# Fitting a nanobody to an Acinetobacter antidote protein

A helical tyrosine, surrounded by aspartates, glutamates and a few hydrophobic side chains, marks this site on an Acinetobacter addiction module antidote protein. The binder is a 121-residue nanobody.

Target sequence: MNKFDESKYINDEDSLLDYLEAIFEEADNDQNIILSGLSEVSKSIGIKKISEKTQLDRTHLYRAIKEDSNPTLSTFLKILDSLDLSLRVTRK

Starting nanobody: QVQLVESGGGLVQAGGSLRLSCAASGFTGRIIFMAWYRQAPGKEREWVAAIRTSTGKTRYADSVKGRFTISRDNAKNTVYLQMNSLKPEDTAVYYCNVPAISPDSRIATYWGQGTQVTVSA

Structure prediction before any mutation:
Amino acid sequence: MNKFDESKYINDEDSLLDYLEAIFEEADNDQNIILSGLSEVSKSIGIKKISEKTQLDRTHLYRAIKEDSNPTLSTFLKILDSLDLSLRVTRK
Amino acid sequence: QVQLVESGGGLVQAGGSLRLSCAASGFTGRIIFMAWYRQAPGKEREWVAAIRTSTGKTRYADSVKGRFTISRDNAKNTVYLQMNSLKPEDTAVYYCNVPAISPDSRIATYWGQGTQVTVSA
Repeated sequence: MNKFDESKYINDEDSLLDYLEAIFEEADNDQNIILSGLSEVSKSIGIKKISEKTQLDRTHLYRAIKEDSNPTLSTFLKILDSLDLSLRVTRK
Repeated sequence: QVQLVESGGGLVQAGGSLRLSCAASGFTGRIIFMAWYRQAPGKEREWVAAIRTSTGKTRYADSVKGRFTISRDNAKNTVYLQMNSLKPEDTAVYYCNVPAISPDSRIATYWGQGTQVTVSA
């Protein structure tokens, strides 16, 4: 009997979006919380359909959000693009 | 110390109902949401439902919409999953998942031990 693999639990677009929306809302623009959430995503993405297109690109980009990093806006936007995401602006 | 304890699993006939609970304790940070995942034998784990602690907003995987209801008791940091109209395809170990913001602005993600749900034809 195989144990539950906690490292690969984000396997579809709905769970990815739900996770990130919650993180961004709760972070209230705190960079550390946002980057920590993206780091958790990088550890948790399975090989399912959300990762197959851009796996190599993600490996390089996720190094930029390691603990205590301060990536450029360009790197941050590339990470979002690798997840097939874009930014929208809403009022608080 | 952080603990997540699931309960309420068991054996039930198709069409039946079960109510799972997950009690969270020992958190020193802010819980972001509480979620249920499940893993059937030979399959990867899959997300089932989540509830935001700040807003109470809920979301469900398409496979369980209309049959499962997630709810939370804010006073006790307990999340529930009411599972109705159960199908054999719902057979799995169900896990509680809780991401939290620690006081040092980091995300820590916690998992329970799981509770078995078996739905017989």

Numbering runs sequentially along each chain and follows no antibody scheme. All structures and binding outcomes here are computer predictions, with nothing measured. Each step makes replacements in the parent, the best design so far, and is judged against it.

## Step 1: I32K

The binder's I32, in CDR1, rests against target A22 and E26. Lysine here is predicted to weaken binding sharply, and the parent stays. The variant cannot be placed reliably, so its contacts are unknown. Despite the acidic neighbour, this spot may have little room for a long, charged side chain.

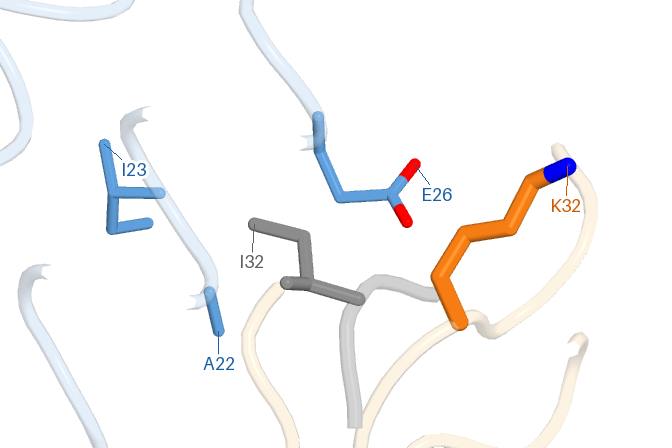
I32K, laid onto the parent's pose, near target A22, I23 and E26, with the old side chain gray, the new one orange and target residues blue. Only one of the repeated predictions is pictured each time, with dashes for its possible hydrogen bonds; only those that persist from model to model count as bonds in the text.

## Step 2: S105T and R106Y

In the binder's CDR3, S105 touches target I33, and R106 forms salt bridges with target E67 and D68. Predicted affinity decreases steeply, so neither replacement is kept. T105 still meets I33, but Y106 only grazes E67. Losing the charge pairing is a plausible cause, though neither change is tested alone.

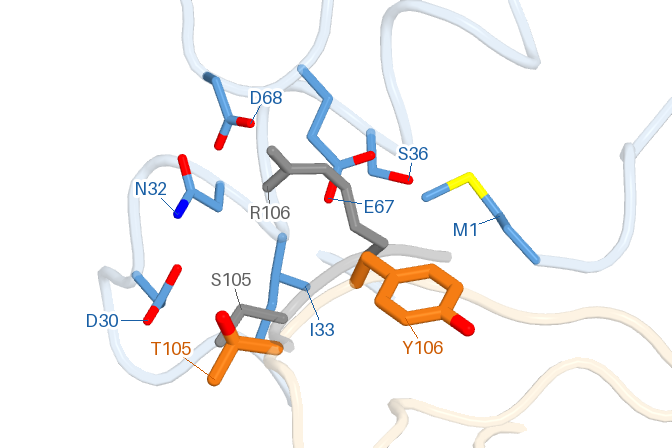
S105T and R106Y with target residues including I33, E67 and D68.

## Step 3: S105G

Binder S105, beside target I33, now becomes glycine. This is predicted to diminish binding and is dropped. G105 hardly reaches target N32 or I33, and binder R106 loses its salt bridge to D68. Glycine probably removes a useful contact and loosens the loop.

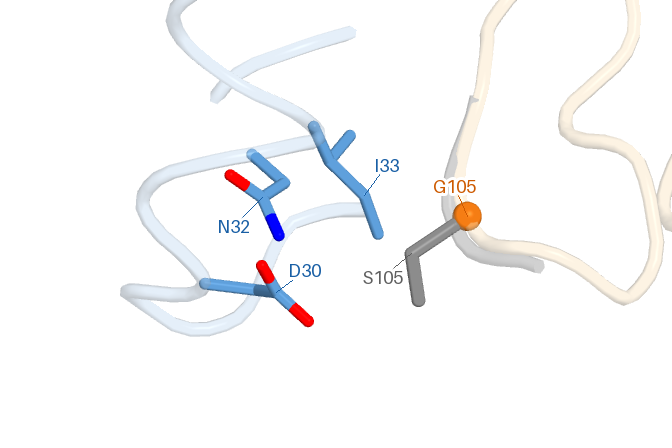
S105G near target D30, N32 and I33.

## Step 4: R59T

The binder's CDR2 residue R59 forms salt bridges with target D14 and D18. With threonine, predicted affinity is essentially unchanged, and the parent stands. T59 hydrogen-bonds to D18, while binder R52 gains a salt bridge to that aspartate, which may compensate.

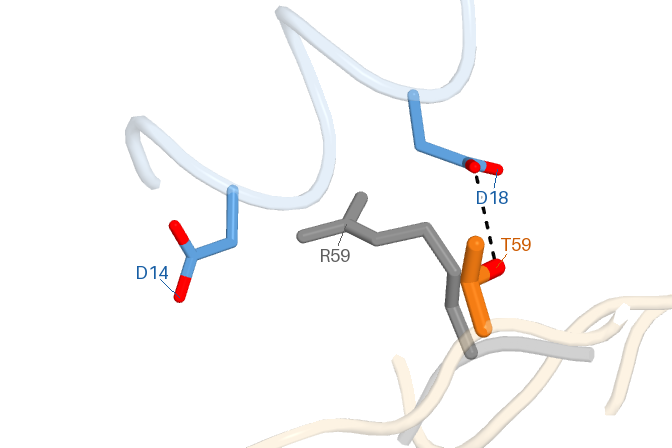
R59T beside target D14 and D18.

## Step 5: I101G

Binder I101, in CDR3, lies against target E26 and I33. Removing its side chain brings a large decrease in predicted affinity, and the variant is discarded. No dependable pose emerges. The loop likely needs hydrophobic bulk here, and glycine's flexibility may add to the cost.

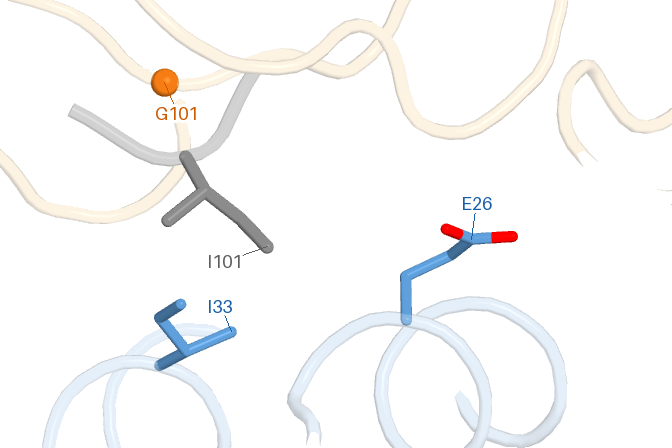
I101G with target E26 and I33.

## Step 6: F33R

The ring of binder F33, in CDR1, sits against target Y19 and A22. Arginine is predicted to strengthen binding, and this variant becomes the parent. R33 keeps the A22 contact and adds a salt bridge to target D18, which also gains bonds from binder W47 and R52. Arginine probably suits this boundary because its hydrocarbon stem can cover alanine while its charged tip reaches aspartate.

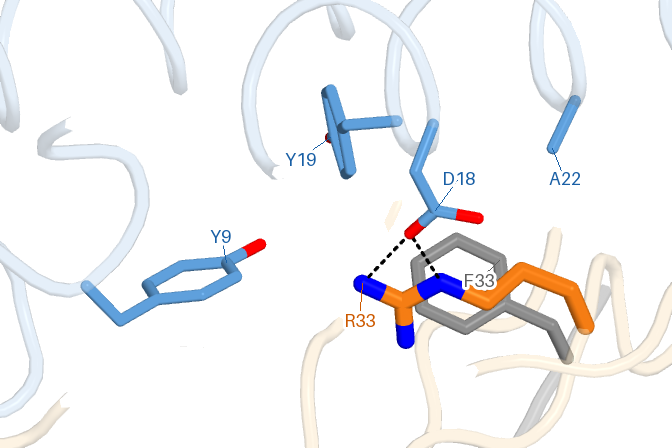
F33R among target Y9, D18, Y19 and A22.

## Step 7: I101N and I107R

Binder I101 contacts target E26 and I33, while binder I107 leans on target I23 and S36 and hydrogen-bonds to S36 through its backbone. Together the replacements are predicted to weaken binding greatly, and both are rejected. The pose is too uncertain to read. Polar groups may be poor partners for the target's isoleucines, but the effect cannot be assigned to either position.

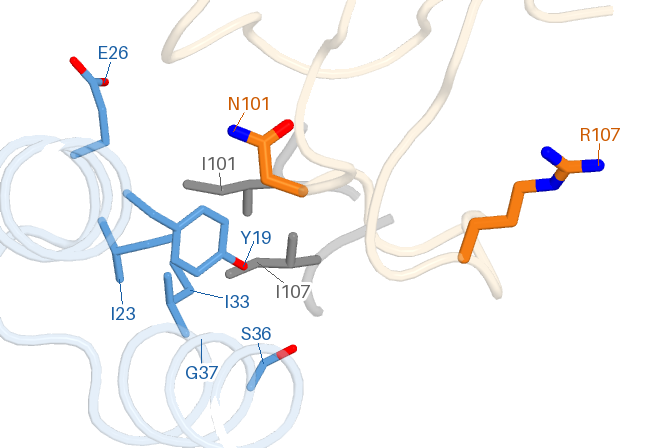
I101N and I107R, laid onto the parent's pose, near target residues including I23, E26, I33 and S36.

## Step 8: I107V

Here binder I107, against target I23 and S36, is shortened by one carbon. Predicted affinity holds steady, so isoleucine remains. V107 preserves those contacts and the backbone hydrogen bond, and also meets target G37 and E40. Either branched hydrophobic residue seems adequate.

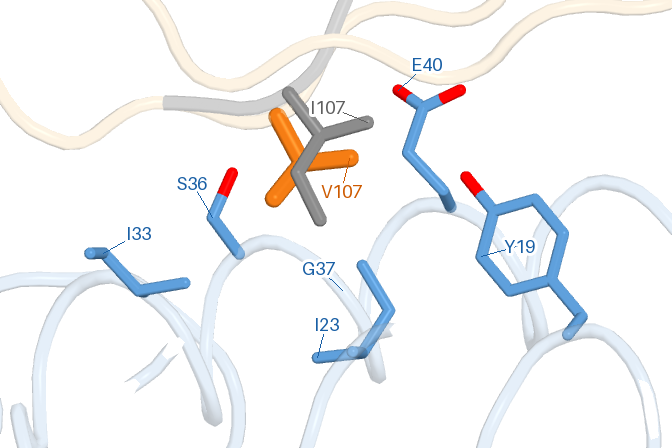
I107V with target residues including I23, S36, G37 and E40.

## Step 9: R52M

In the parent, CDR2 residue R52 forms salt bridges with target D18, E21 and E25 and lies along E21 and A22. Methionine is predicted to diminish binding severely and is not retained. M52 only brushes D18 and A22, the pose shifts, and binder R33 loses its salt bridge to D18. Methionine is long but uncharged, so positive charge probably anchors the binder on this acidic stripe.

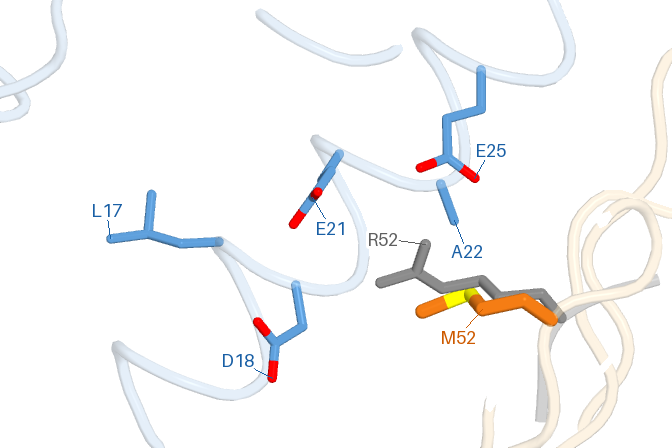
R52M facing target L17, D18, E21, A22 and E25.

## Step 10: R33I

Binder R33 pairs with target D18 and touches A22. When it becomes isoleucine, predicted affinity decreases, so arginine stays. I33 of the binder contacts target Y19 and A22, as phenylalanine did, and binder W47 loses its hold on D18. This supports the inference that reaching D18 is worth more here than hydrophobic contact alone.

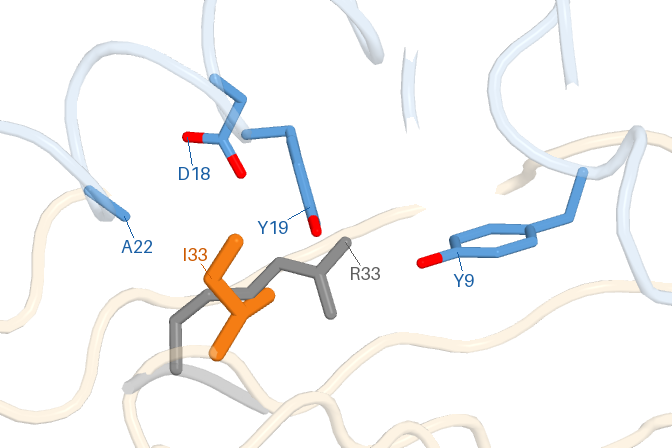
R33I among target Y9, D18, Y19 and A22.

## Step 11: P99L and S105D

The binder's CDR3 residue P99 rests on target Y19, and S105 touches target I33 and, in this parent, hydrogen-bonds to D30. The pair leaves predicted binding about level and is not adopted. L99 extends to target I23 as well as Y19, while D105 keeps the I33 contact but puts negative charge near D30. A gain may offset a penalty, or both may be neutral.

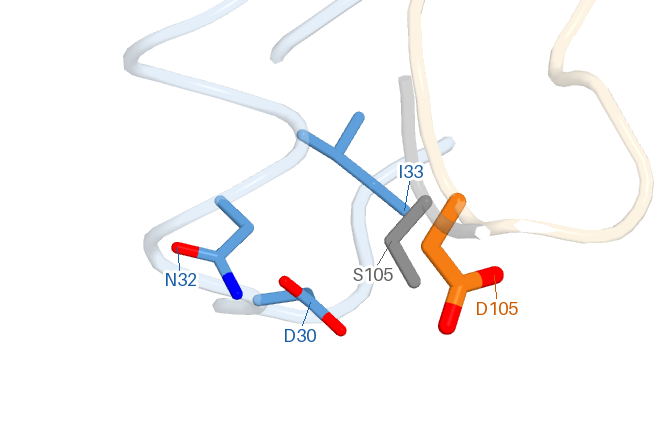
S105D near target D30, N32 and I33.

## Step 12: I32T

Binder I32 now contacts target A22, I23 and E26. Threonine makes no appreciable difference to predicted affinity, and the parent is kept. T32 touches the same residues. Threonine branches like isoleucine, unlike the lysine of step 1, so compact shape may matter more than a fully nonpolar surface.

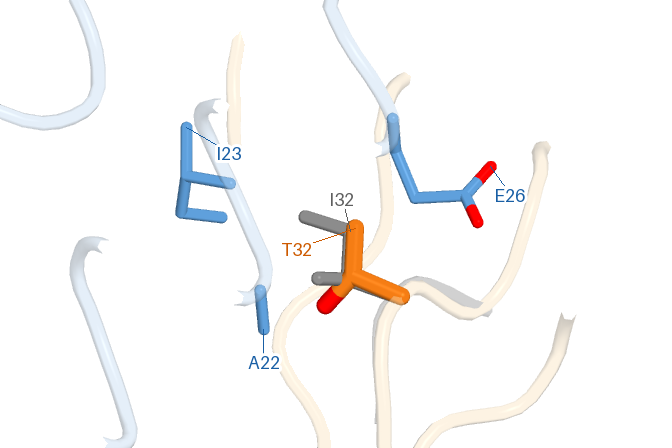
I32T against target A22, I23 and E26.

## Step 13: I101L

Binder I101, against target E26 and I33, becomes its isomer leucine. The variant is predicted to bind about as well as the parent, which stays. L101 gives up E26 but retains I33, suggesting that the hydrophobic contact is the more important one.

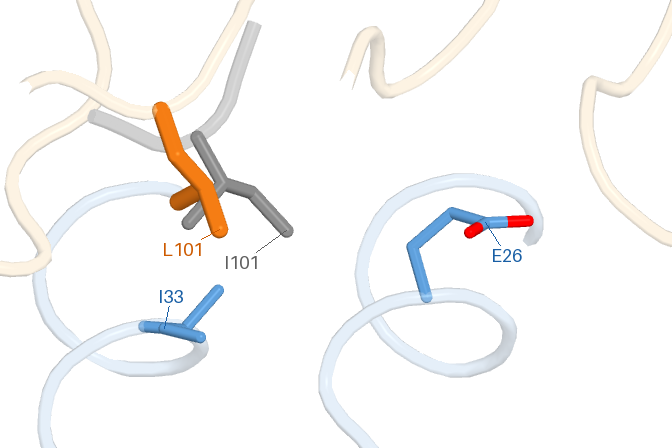
I101L with target E26 and I33.

## Step 14: I101V

Valine takes the place of the same I101, next to target E26 and I33. Predicted affinity is again much the same, and nothing is carried forward. V101 holds I33, while binder R30 and T53 settle against E26. Compared with glycine, even a modest aliphatic side chain appears sufficient.

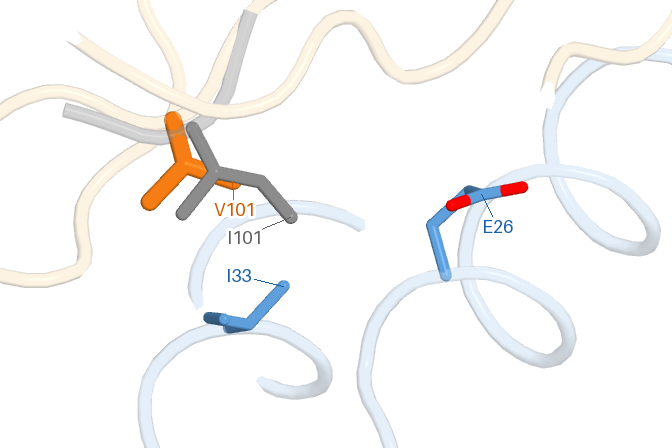
I101V with target E26 and I33.

## Step 15: I32N and R59F

Binder I32 touches target A22, I23 and E26, while binder R59 lies against D18 and now pairs with E21. The combination is predicted to weaken binding drastically and is abandoned. The nanobody adopts a different pose, with N32 touching only E26 and F59 meeting target F4, E6 and Y9. Both positions tolerated threonine, so the trouble may lie in these particular side chains, singly or together.

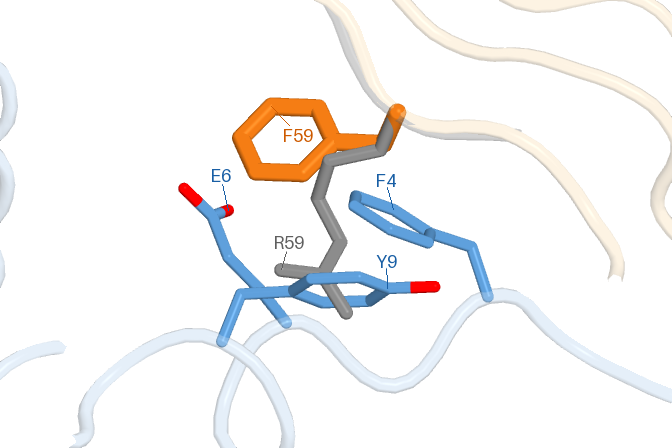
R59F near target F4, E6 and Y9, with the parent laid onto the new pose.

## Step 16: A50R

The small CDR2 residue A50 scarcely contacts target D18. Arginine lowers predicted affinity, so alanine is retained. R50 does form a salt bridge with D18, but the pose shifts, separating binder R33 from target A22 and binder Y37 from target Y9. With R33 and R52 already at D18, another arginine probably crowds the interface.

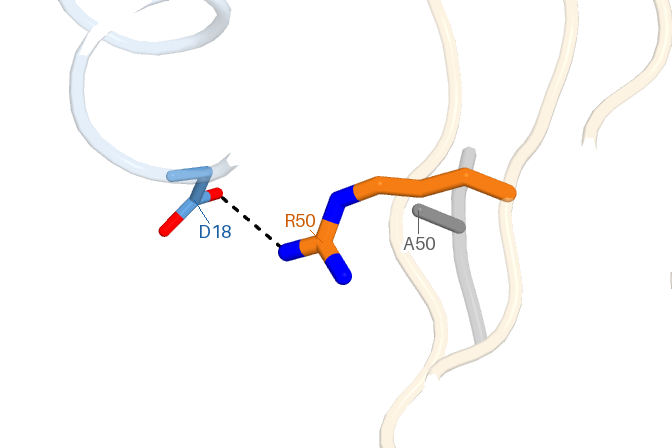
A50R beside target D18.

## Step 17: P99V and T109N

In CDR3, binder P99 sits on target Y19, and binder T109 touches and hydrogen-bonds to target Y9. These replacements are predicted to boost binding, giving a new parent. V99 stays on Y19, while N109 lies against Y19 and hydrogen-bonds to target Y9, Y19 and E40. An amide both donates and accepts hydrogen bonds, which could suit this polar cluster, but valine may also contribute.

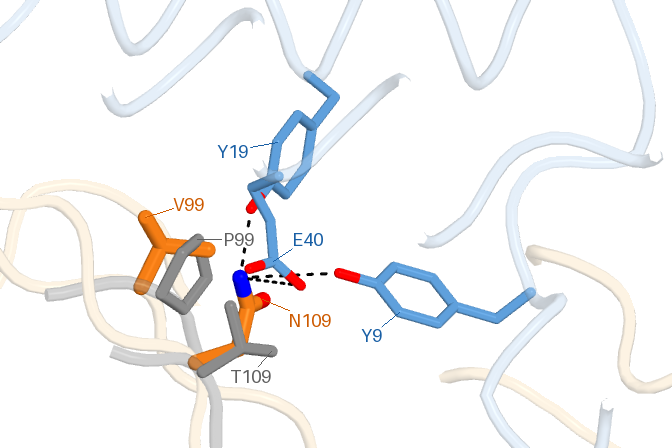
P99V and T109N with target Y9, Y19 and E40.

## Step 18: I107V and A108E

Binder I107 now contacts target I23, I33, S36 and G37, whereas A108 has no consistent partner. Predicted affinity barely moves, and the parent remains. V107 trades I33 for E40 and keeps the backbone hydrogen bond to S36. E108 also finds no lasting contact, which may explain why its charge is tolerated.

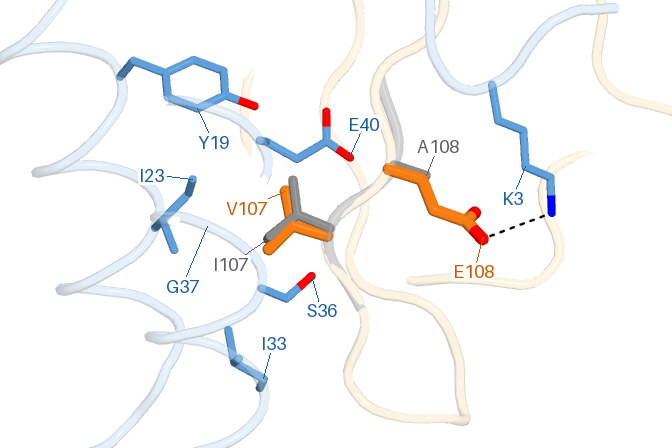
I107V and A108E near target residues including I23, I33, S36, G37 and E40.

## Step 19: R33N and N109M

Binder R33 pairs with target D18 and touches Y19 and A22, while binder N109 hydrogen-bonds to Y9, Y19 and E40. Predicted affinity decreases, and both replacements are set aside. N33 offers D18 a hydrogen bond in place of the salt bridge, and M109 rests against target I10 and Y19 without the amide's bonds. Either loss could be responsible.

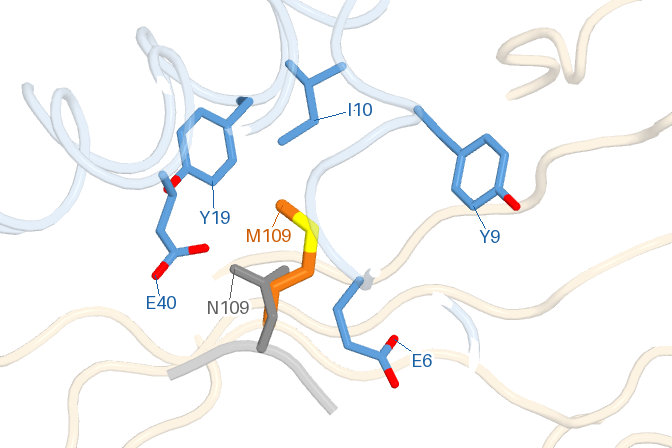
N109M among target E6, Y9, I10, Y19 and E40.

## The resulting design

The best design is the parent from step 17, carrying F33R, P99V and T109N. Its predicted affinity exceeds that of the start, with moderate confidence in the modelled interface.

Final nanobody: QVQLVESGGGLVQAGGSLRLSCAASGFTGRIIRMAWYRQAPGKEREWVAAIRTSTGKTRYADSVKGRFTISRDNAKNTVYLQMNSLKPEDTAVYYCNVVAISPDSRIANYWGQGTQVTVSA

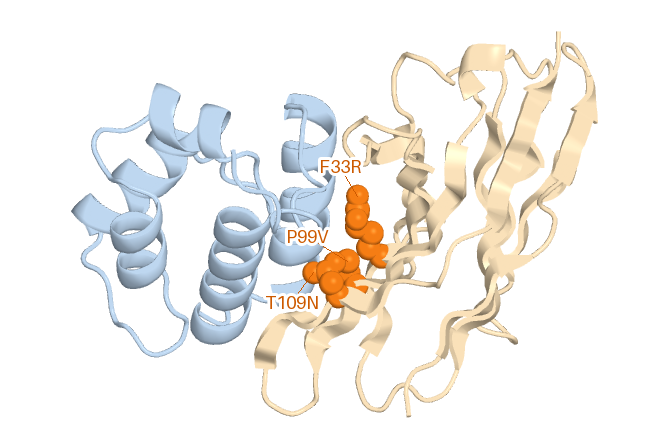
The final complex, with the target pale blue, the binder pale orange and side chains that differ from the start as orange spheres.

## What this target wants

The predictions favor positive charge placed along target D18, E21 and E25, supplied by binder R52 and R33. Hydrophobic replacements at either position are predicted to weaken binding, as is an extra arginine at position 50. Position 59 can do without its charge.

Around target I23 and I33, the predictions favor compact side chains: isoleucine or threonine at binder position 32, isoleucine, leucine or valine at 101, and isoleucine or valine at 107. At target Y9, Y19 and E40, they favor V99 with the hydrogen-bonding N109, a benefit seen only as a pair.

They argue against lysine at binder position 32, glycine at 101 or 105, and making 101 and 107 polar together, and they tentatively support keeping R106. A new salt bridge appears worthwhile only when the surrounding contacts can stay in place.